The target was a DUF1987 domain-containing protein from Crocinitomicaceae.

Target sequence: MENLVIKGSDKTPHFNMQPNGNISFGGVSMPEDAADFYFRIIDWISDYYRNPSTKTDITVSFKYLNSSSSSMIFKIFHCLNNLHITGKTRVKCYWYYEKSDEMMKNYIERVMTYAEDIDFKVYPTDNILDAQAS

Starting antibody Fv, numbered sequentially along each chain: VH: EVQLVESGGGLVQPGGSLRLSCAASGFTISNYAMHWVRQAPGKGLEWVASIFTGAGSISYADSVKGRFTISADTSKNTAYLQMNSLRAEDTAVYYCARNKQKEPHVPILLYWGQGTLVTVSS VL: DIQMTQSPSSLSASVGDRVTITCRASQSIGNLLAWYQQKPGKAPKLLIYSFGILQSGVPSRFSGSRSGTDFTLTISSLQPEDFATYYCQQAWELPVTFGQGTKVEIK

Predicted starting complex, target first:
Amino acid sequence: MENLVIKGSDKTPHFNMQPNGNISFGGVSMPEDAADFYFRIIDWISDYYRNPSTKTDITVSFKYLNSSSSSMIFKIFHCLNNLHITGKTRVKCYWYYEKSDEMMKNYIERVMTYAEDIDFKVYPTDNILDAQAS
Amino acid sequence: EVQLVESGGGLVQPGGSLRLSCAASGFTISNYAMHWVRQAPGKGLEWVASIFTGAGSISYADSVKGRFTISADTSKNTAYLQMNSLRAEDTAVYYCARNKQKEPHVPILLYWGQGTLVTVSS
Amino acid sequence: DIQMTQSPSSLSASVGDRVTITCRASQSIGNLLAWYQQKPGKAPKLLIYSFGILQSGVPSRFSGSRSGTDFTLTISSLQPEDFATYYCQQAWELPVTFGQGTKVEIK
């Protein structure tokens, strides 16, 4: 299966989804049709289920998520939690957020509650850069 | 040992009302989305309503919207379905079901009750 | 709303047969599909979730696969206890929708 690479914009997040289990995404998410945008990510994860890497490391760095994007991220983490439960891979997530962003902090706590089997490491930071947006 | 026990079904005339109960044990009802799914005699499964008290979200099928009300009493660990303005097409076995996981946005129904029959007939 | 179209609506098979049931979603649902088994007078029982992950306690003769919006439930060697009605269900969005069911009967 192939890498899925999506270049971010001022309204849409970046993604780097590698079959070797290195996954990263973040930036600003307010696409006009969140389901249409995020469907390709969920499709990629569905194909990855067939033969995942023994380790899956996820790095997340959202600056902003609108309501419809937040719903899609819940679905993505639901899929990743189920993948971890299969025992075919170990899923670990490193989530960076701006330490002044209480809304993102509360959102991350809800994701961790729902995707309870994933090992999360959460890092408040002074500056969240969209290094993947070019 | 998760258990769901429905009650409150029976025979009712069109335009009447019934309240169904789903008594839950083995888990705390506020941690999982709860669903009502019905099955008319000889027919397939039809989702009716969902509630997740943890985030205060409620949803209904269009066929029951405005007539049915889903609720929960967390102190009694019980979900309810108030059915008003009943019609013949509401005749079905009504199942209570719980989400598999605490994730409320993906309704996969792992635990089901035995069902309670509602018959709407004149 | 997302429609789930199952085929066939019924089939007759013998013990030991390979049985295949197909479910098509009217739009993309990712991997968020479940399969249920229901016997007469009983509640549905979850067999498979995320299209291909077996629920705990479900025999390995059951399997699920996906091609685009087409999902398949396979019973590799039908057993007497497998005569039942099978439903697919999408879990992508509300309203939750089920296929119309496939009745598997003894030939």

Nothing was measured: all structures and effects on binding were computed predictions.

## Candidate 1: heavy Ala55Gly, light Gly30Val

Heavy Ala55 in CDR-H2 had no lasting target contact, while light Gly30 in CDR-L1 grazed target Phe39, Ile42 and Asp43. Predicted affinity decreased, so the starting antibody remained the working design. Val30 packed against Phe39 and Ile42, which did not explain the loss, and either mutation could have been responsible.

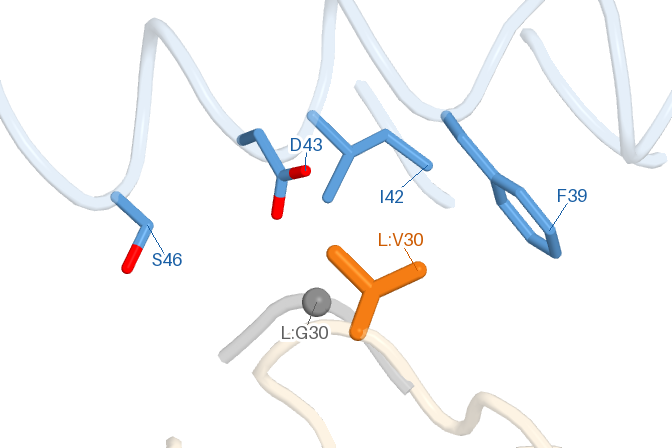
Light Gly30Val, old residue in gray and new in orange, with target Phe39, Ile42, Asp43 and Ser46 in blue. Only one of the repeated predictions is pictured each time, with dashes for its possible hydrogen bonds; the text follows the consensus of the predictions, so the two can differ.

## Candidate 2: heavy His105Ser

Heavy His105 in CDR-H3 rested against target Phe74. With serine, predicted affinity was far lower, and the mutation was dropped. The complex could not be modelled reliably; serine was probably too small to replace the ring's packing.

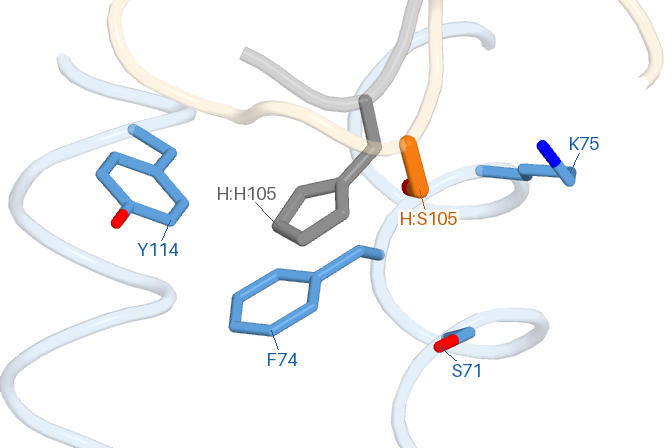
Heavy His105Ser beside target Ser71, Phe74, Lys75 and Tyr114.

## Candidate 3: light Ser28Leu

Light Ser28 in CDR-L1 touched target Phe39. Predicted affinity was essentially unchanged, and serine stayed. Leucine met the same phenylalanine, apparently gaining little from its extra hydrophobic surface.

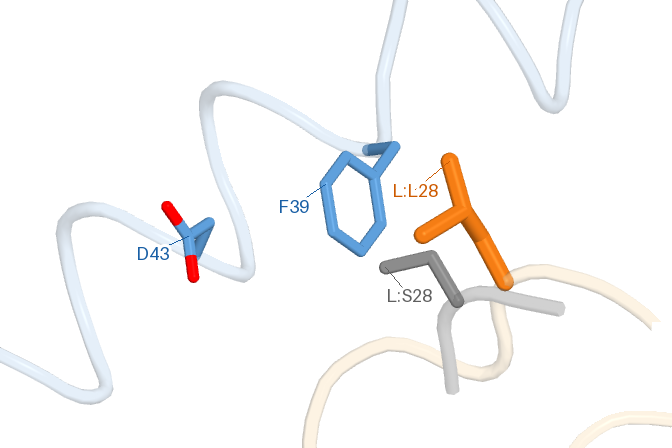
Light Ser28Leu beside target Phe39 and Asp43.

## Candidate 4: heavy Glu103His, light Leu32Ile

Heavy Glu103 in CDR-H3 lay against target His78 and Tyr114, and light Leu32 in CDR-L1 against target Lys75. Predicted affinity decreased sharply, and neither mutation was kept. No dependable binding mode emerged. Losing the negative charge or moving leucine's branch toward the backbone could each have disturbed the fit.

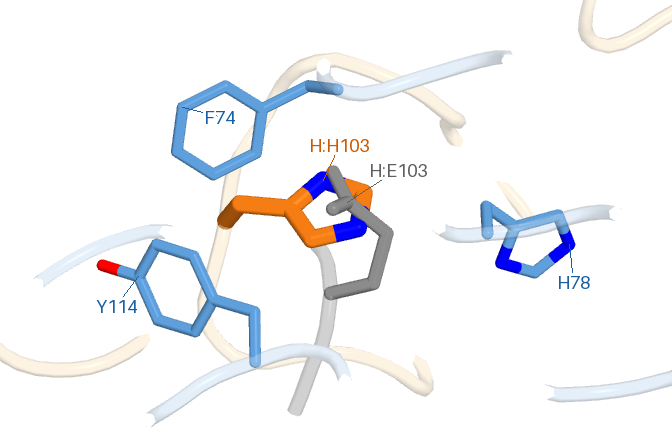
Heavy Glu103His beside target Phe74, His78 and Tyr114.

## Candidate 5: heavy Glu103Leu

The same glutamate, against target His78 and Tyr114, was now mutated alone. Leucine gave a much lower predicted affinity and was discarded. The antibody's placement became uncertain, suggesting that hydrophobic bulk could not substitute for the carboxylate.

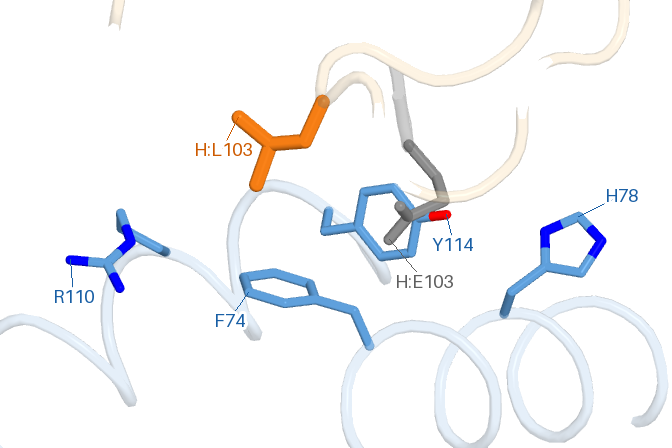
Heavy Glu103Leu beside target Phe74, His78, Arg110 and Tyr114.

## Candidate 6: light Trp92Ser

Light Trp92 in CDR-L3 packed against target Ala35, Ile42, Met72 and Lys75, with a backbone hydrogen bond to that lysine. Predicted affinity decreased steeply, so tryptophan stayed. The new contacts could not be assigned, but serine presumably left this largely nonpolar patch uncovered.

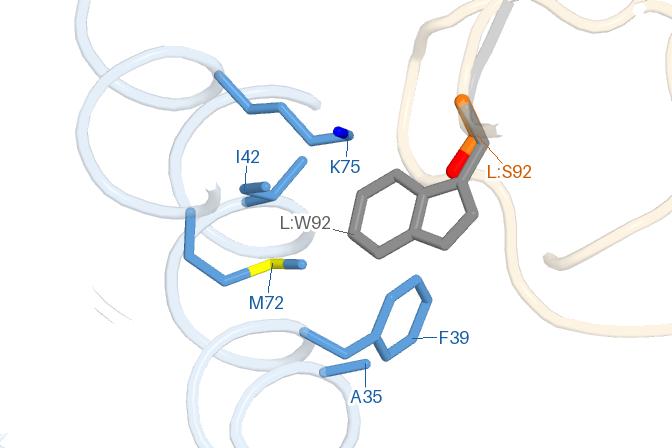
Light Trp92Ser laid onto the working design's pose, with target Ala35, Phe39, Ile42, Met72 and Lys75.

## Candidate 7: heavy Lys102Pro

Heavy Lys102 in CDR-H3 lay against target Glu116 and formed a salt bridge with it. Predicted affinity increased greatly, and this became the working design.

Proline only brushed target Tyr114, but the surrounding contacts shifted. Heavy Gln101 gave up its hydrogen bond to target Asn82, packed against Tyr114 and hydrogen-bonded to that tyrosine's side chain and backbone. Heavy Phe52 lost contact with Tyr114, and heavy Glu103 with target His78. Proline restricts the backbone and may have favored a loop shape worth more than the salt bridge.

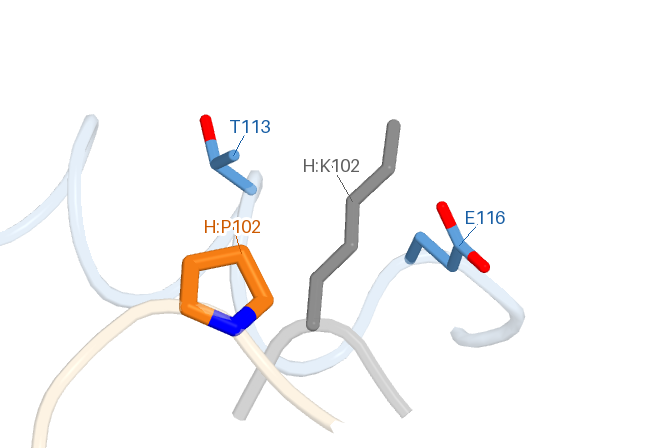
Heavy Lys102Pro beside target Thr113 and Glu116.

## Candidate 8: heavy Gln101Ile

Heavy Gln101 in CDR-H3 now hydrogen-bonded to target His78 as well as Tyr114. Predicted affinity was far lower with isoleucine, which was rejected. No trustworthy complex was obtained, plausibly because a hydrocarbon side chain could not supply those bonds.

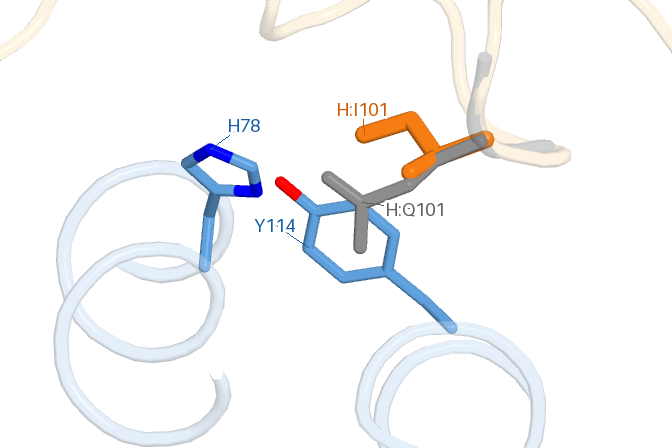
Heavy Gln101Ile beside target His78 and Tyr114.

## Candidate 9: heavy Pro107Leu, light Ile53Phe

Heavy Pro107 in CDR-H3 made no consistent target contact; light Ile53 in CDR-L2 touched target Tyr49 and Asn82. The pair increased predicted affinity, and both entered the working design.

Phe53 kept those partners and reached target Thr86. Leu107 stayed off the target, yet its loop adjusted: heavy Glu103 gained a backbone hydrogen bond to target Tyr114, heavy His105 packed against that tyrosine, and heavy Gln101 traded its bond to the tyrosine's side chain for packing against target His78. The larger ring, the loop adjustment or both may have helped.

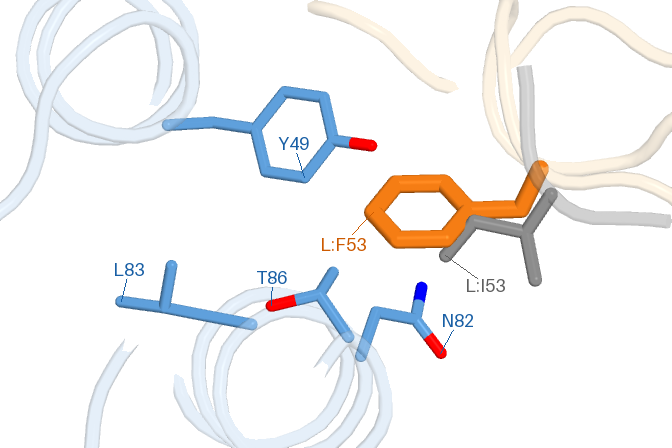
Light Ile53Phe beside target Tyr49, Asn82, Leu83 and Thr86.

## Candidate 10: heavy Glu103Asp, light Asn31Leu

By now heavy Glu103 contacted target Phe74 and Tyr114 and formed a salt bridge with target Arg110. Light Asn31 in CDR-L1 hydrogen-bonded to target Ser46. Predicted affinity was lower, and the pair was set aside. Asp103 retained glutamate's contacts and Leu31 packed against target Ile42 and Ser46, but heavy His105 lost Tyr114. The shorter acid may have pulled the loop out of position, though this candidate could not separate the mutations.

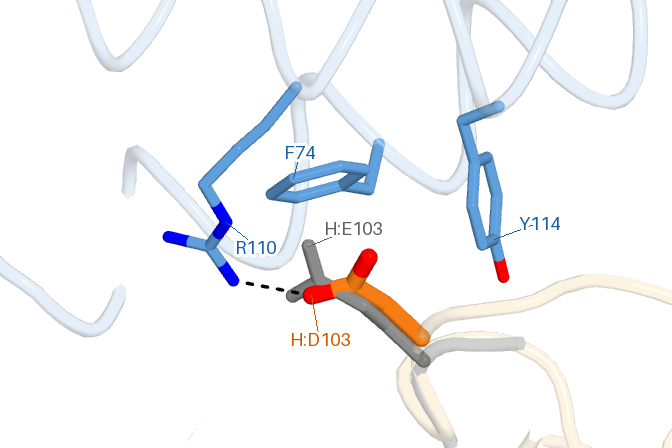
Heavy Glu103Asp beside target Phe74, Arg110 and Tyr114.

## Candidate 11: heavy Val106Phe, light Phe53His

Heavy Val106 in CDR-H3 sat against target Lys75 and His78, its backbone hydrogen-bonded to Tyr114. Light Phe53 covered target Tyr49, Asn82 and Thr86. A large decrease in predicted affinity followed, and neither mutation was retained. The binding geometry was unresolved; crowding at heavy 106 and a smaller, more polar ring at light 53 were both possible causes.

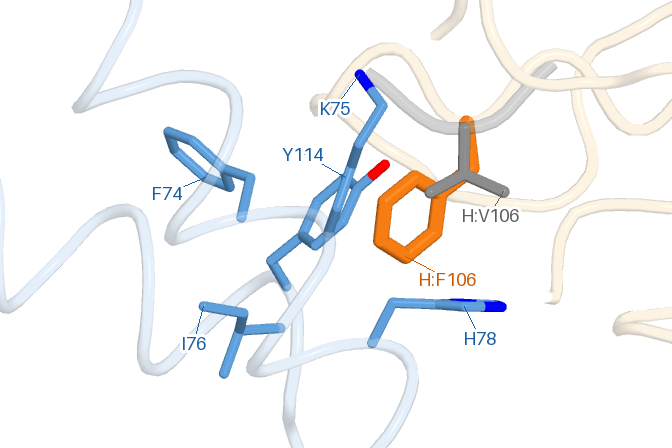
Heavy Val106Phe laid onto the working design's pose, with target Phe74, Lys75, Ile76, His78 and Tyr114.

## Candidate 12: light Phe51Tyr, light Trp92Asp

Light Phe51 in CDR-L2 skimmed target Ser46, while light Trp92 spanned target Ala35, Ile42, Met72 and Lys75. Predicted affinity was much lower, and both mutations were dropped. The antibody could not be placed with confidence. Given the earlier serine result, losing tryptophan was the likelier cause, although tyrosine could have contributed.

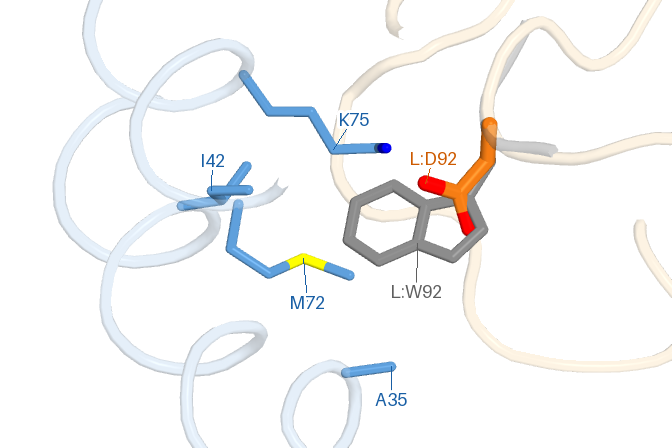
Light Trp92Asp laid onto the working design's pose, with target Ala35, Ile42, Met72 and Lys75.

## Candidate 13: light Asn31Leu

Light Asn31, hydrogen-bonded to target Ser46, was this time replaced alone. Predicted affinity held about level, and asparagine stayed. Leucine touched target Ile42, Ser46 and Cys79, perhaps offsetting the lost bond. This pointed to heavy Glu103Asp as the likely liability in candidate 10.

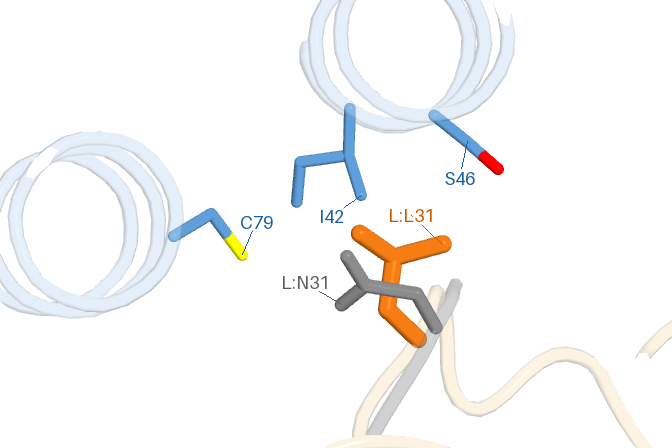
Light Asn31Leu beside target Ile42, Ser46 and Cys79.

## Candidate 14: light Gly30Arg, light Phe51Gln

Light Gly30 made glancing contact with target Phe39 and Ile42, as did light Phe51 with target Ser46. Predicted affinity decreased, leaving the working design unchanged. Arg30 packed against Phe39 and Ile42 and formed a salt bridge with target Asp43, but Gln51 found no lasting partner. Heavy His105, light Asn31 and light Trp92 lost their interactions with target Tyr114, Ser46 and Ala35, respectively. These losses may have outweighed the new salt bridge.

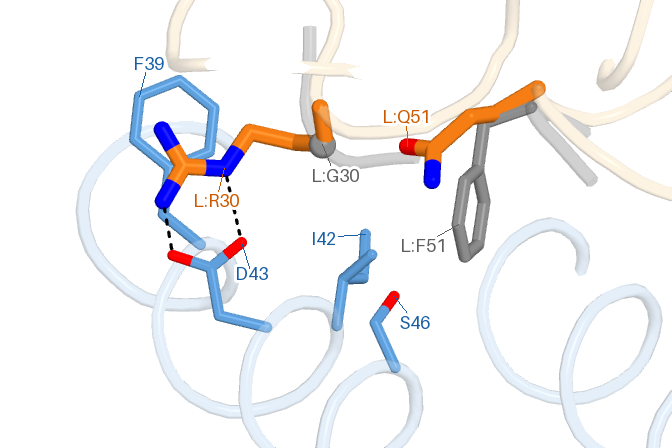
Light Gly30Arg and Phe51Gln beside target Phe39, Ile42, Asp43 and Ser46.

## Candidate 15: light Ile29Lys

Light Ile29 in CDR-L1 had no regular partner on the target. Predicted affinity was higher with lysine, which joined the working design.

Lys29 merely grazed target Ala35 and Phe39. Light Asn31 moved from target Ser46 to Phe39, and light Tyr49 met target His78. Heavy Gln101 regained its hydrogen bond to the side chain of target Tyr114, while heavy Glu103 lost its backbone bond there. The benefit was probably indirect, through a reseating of the loops.

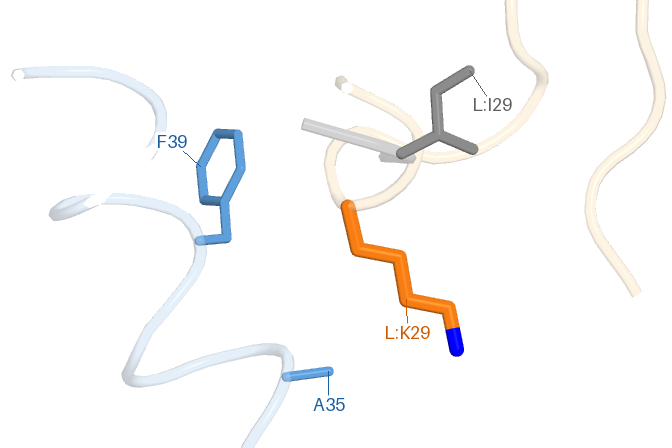
Light Ile29Lys beside target Ala35 and Phe39.

## Candidate 16: light Leu32Met

Light Leu32 leaned against target Lys75. Methionine decreased predicted affinity and was not kept. It touched target Ile42 as well as Lys75, and light Lys29 settled against target Phe39, so the contacts offered no clear explanation.

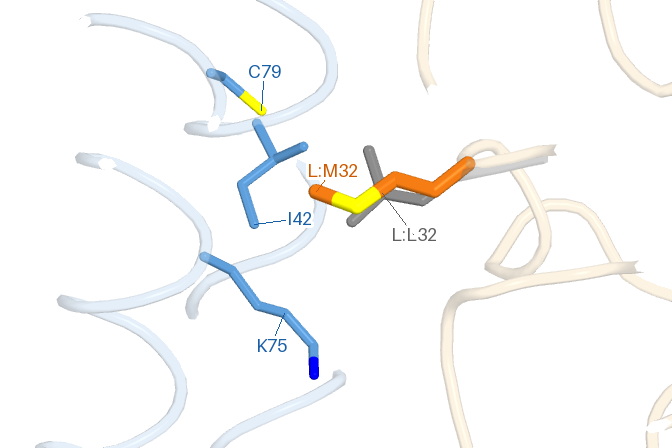
Light Leu32Met beside target Ile42, Lys75 and Cys79.

## The final design and the target's preferences

Candidate 15 was the best overall, carrying heavy Lys102Pro and Pro107Leu with light Ile29Lys and Ile53Phe. Its predicted affinity was far higher than the starting antibody's, and its interface was modelled confidently.

Final sequence: VH: EVQLVESGGGLVQPGGSLRLSCAASGFTISNYAMHWVRQAPGKGLEWVASIFTGAGSISYADSVKGRFTISADTSKNTAYLQMNSLRAEDTAVYYCARNKQPEPHVLILLYWGQGTLVTVSS VL: DIQMTQSPSSLSASVGDRVTITCRASQSKGNLLAWYQQKPGKAPKLLIYSFGFLQSGVPSRFSGSRSGTDFTLTISSLQPEDFATYYCQQAWELPVTFGQGTKVEIK

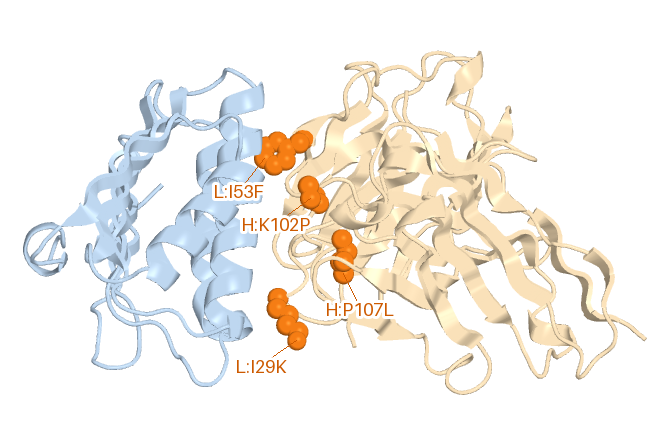
The whole final complex, with the target pale blue, the binder pale orange and side chains that differ from the start as orange spheres.

On the heavy chain, the predictions favored a CDR-H3 fitted around target Phe74, His78 and Tyr114. That meant a hydrogen-bonding glutamine at 101, proline at 102, a long acidic side chain at 103 facing target Arg110, and a histidine ring at 105. A compact valine at 106 also seemed preferable, though it was changed only in a pair.

On the light chain, they favored tryptophan at 92 over the patch around target Ile42 and Met72, lysine at 29, and leucine over methionine at 32. Phenylalanine at 53 was favored together with heavy Leu107. In the final model, light Phe51 packed against target Ile42, Ile45, Ser46, Tyr49 and Cys79, and light framework Arg66 paired with target Asp43. Light 28 and 31 tolerated leucine without benefit.

The predictions argued against shrinking light Trp92 or heavy His105, against making heavy 101 or 103 aliphatic and, less certainly, against shortening heavy Glu103 or enlarging light Gly30. Extra contacts alone did not reliably raise predicted affinity, whereas mutations that appeared to reshape a loop could do so while scarcely touching the target.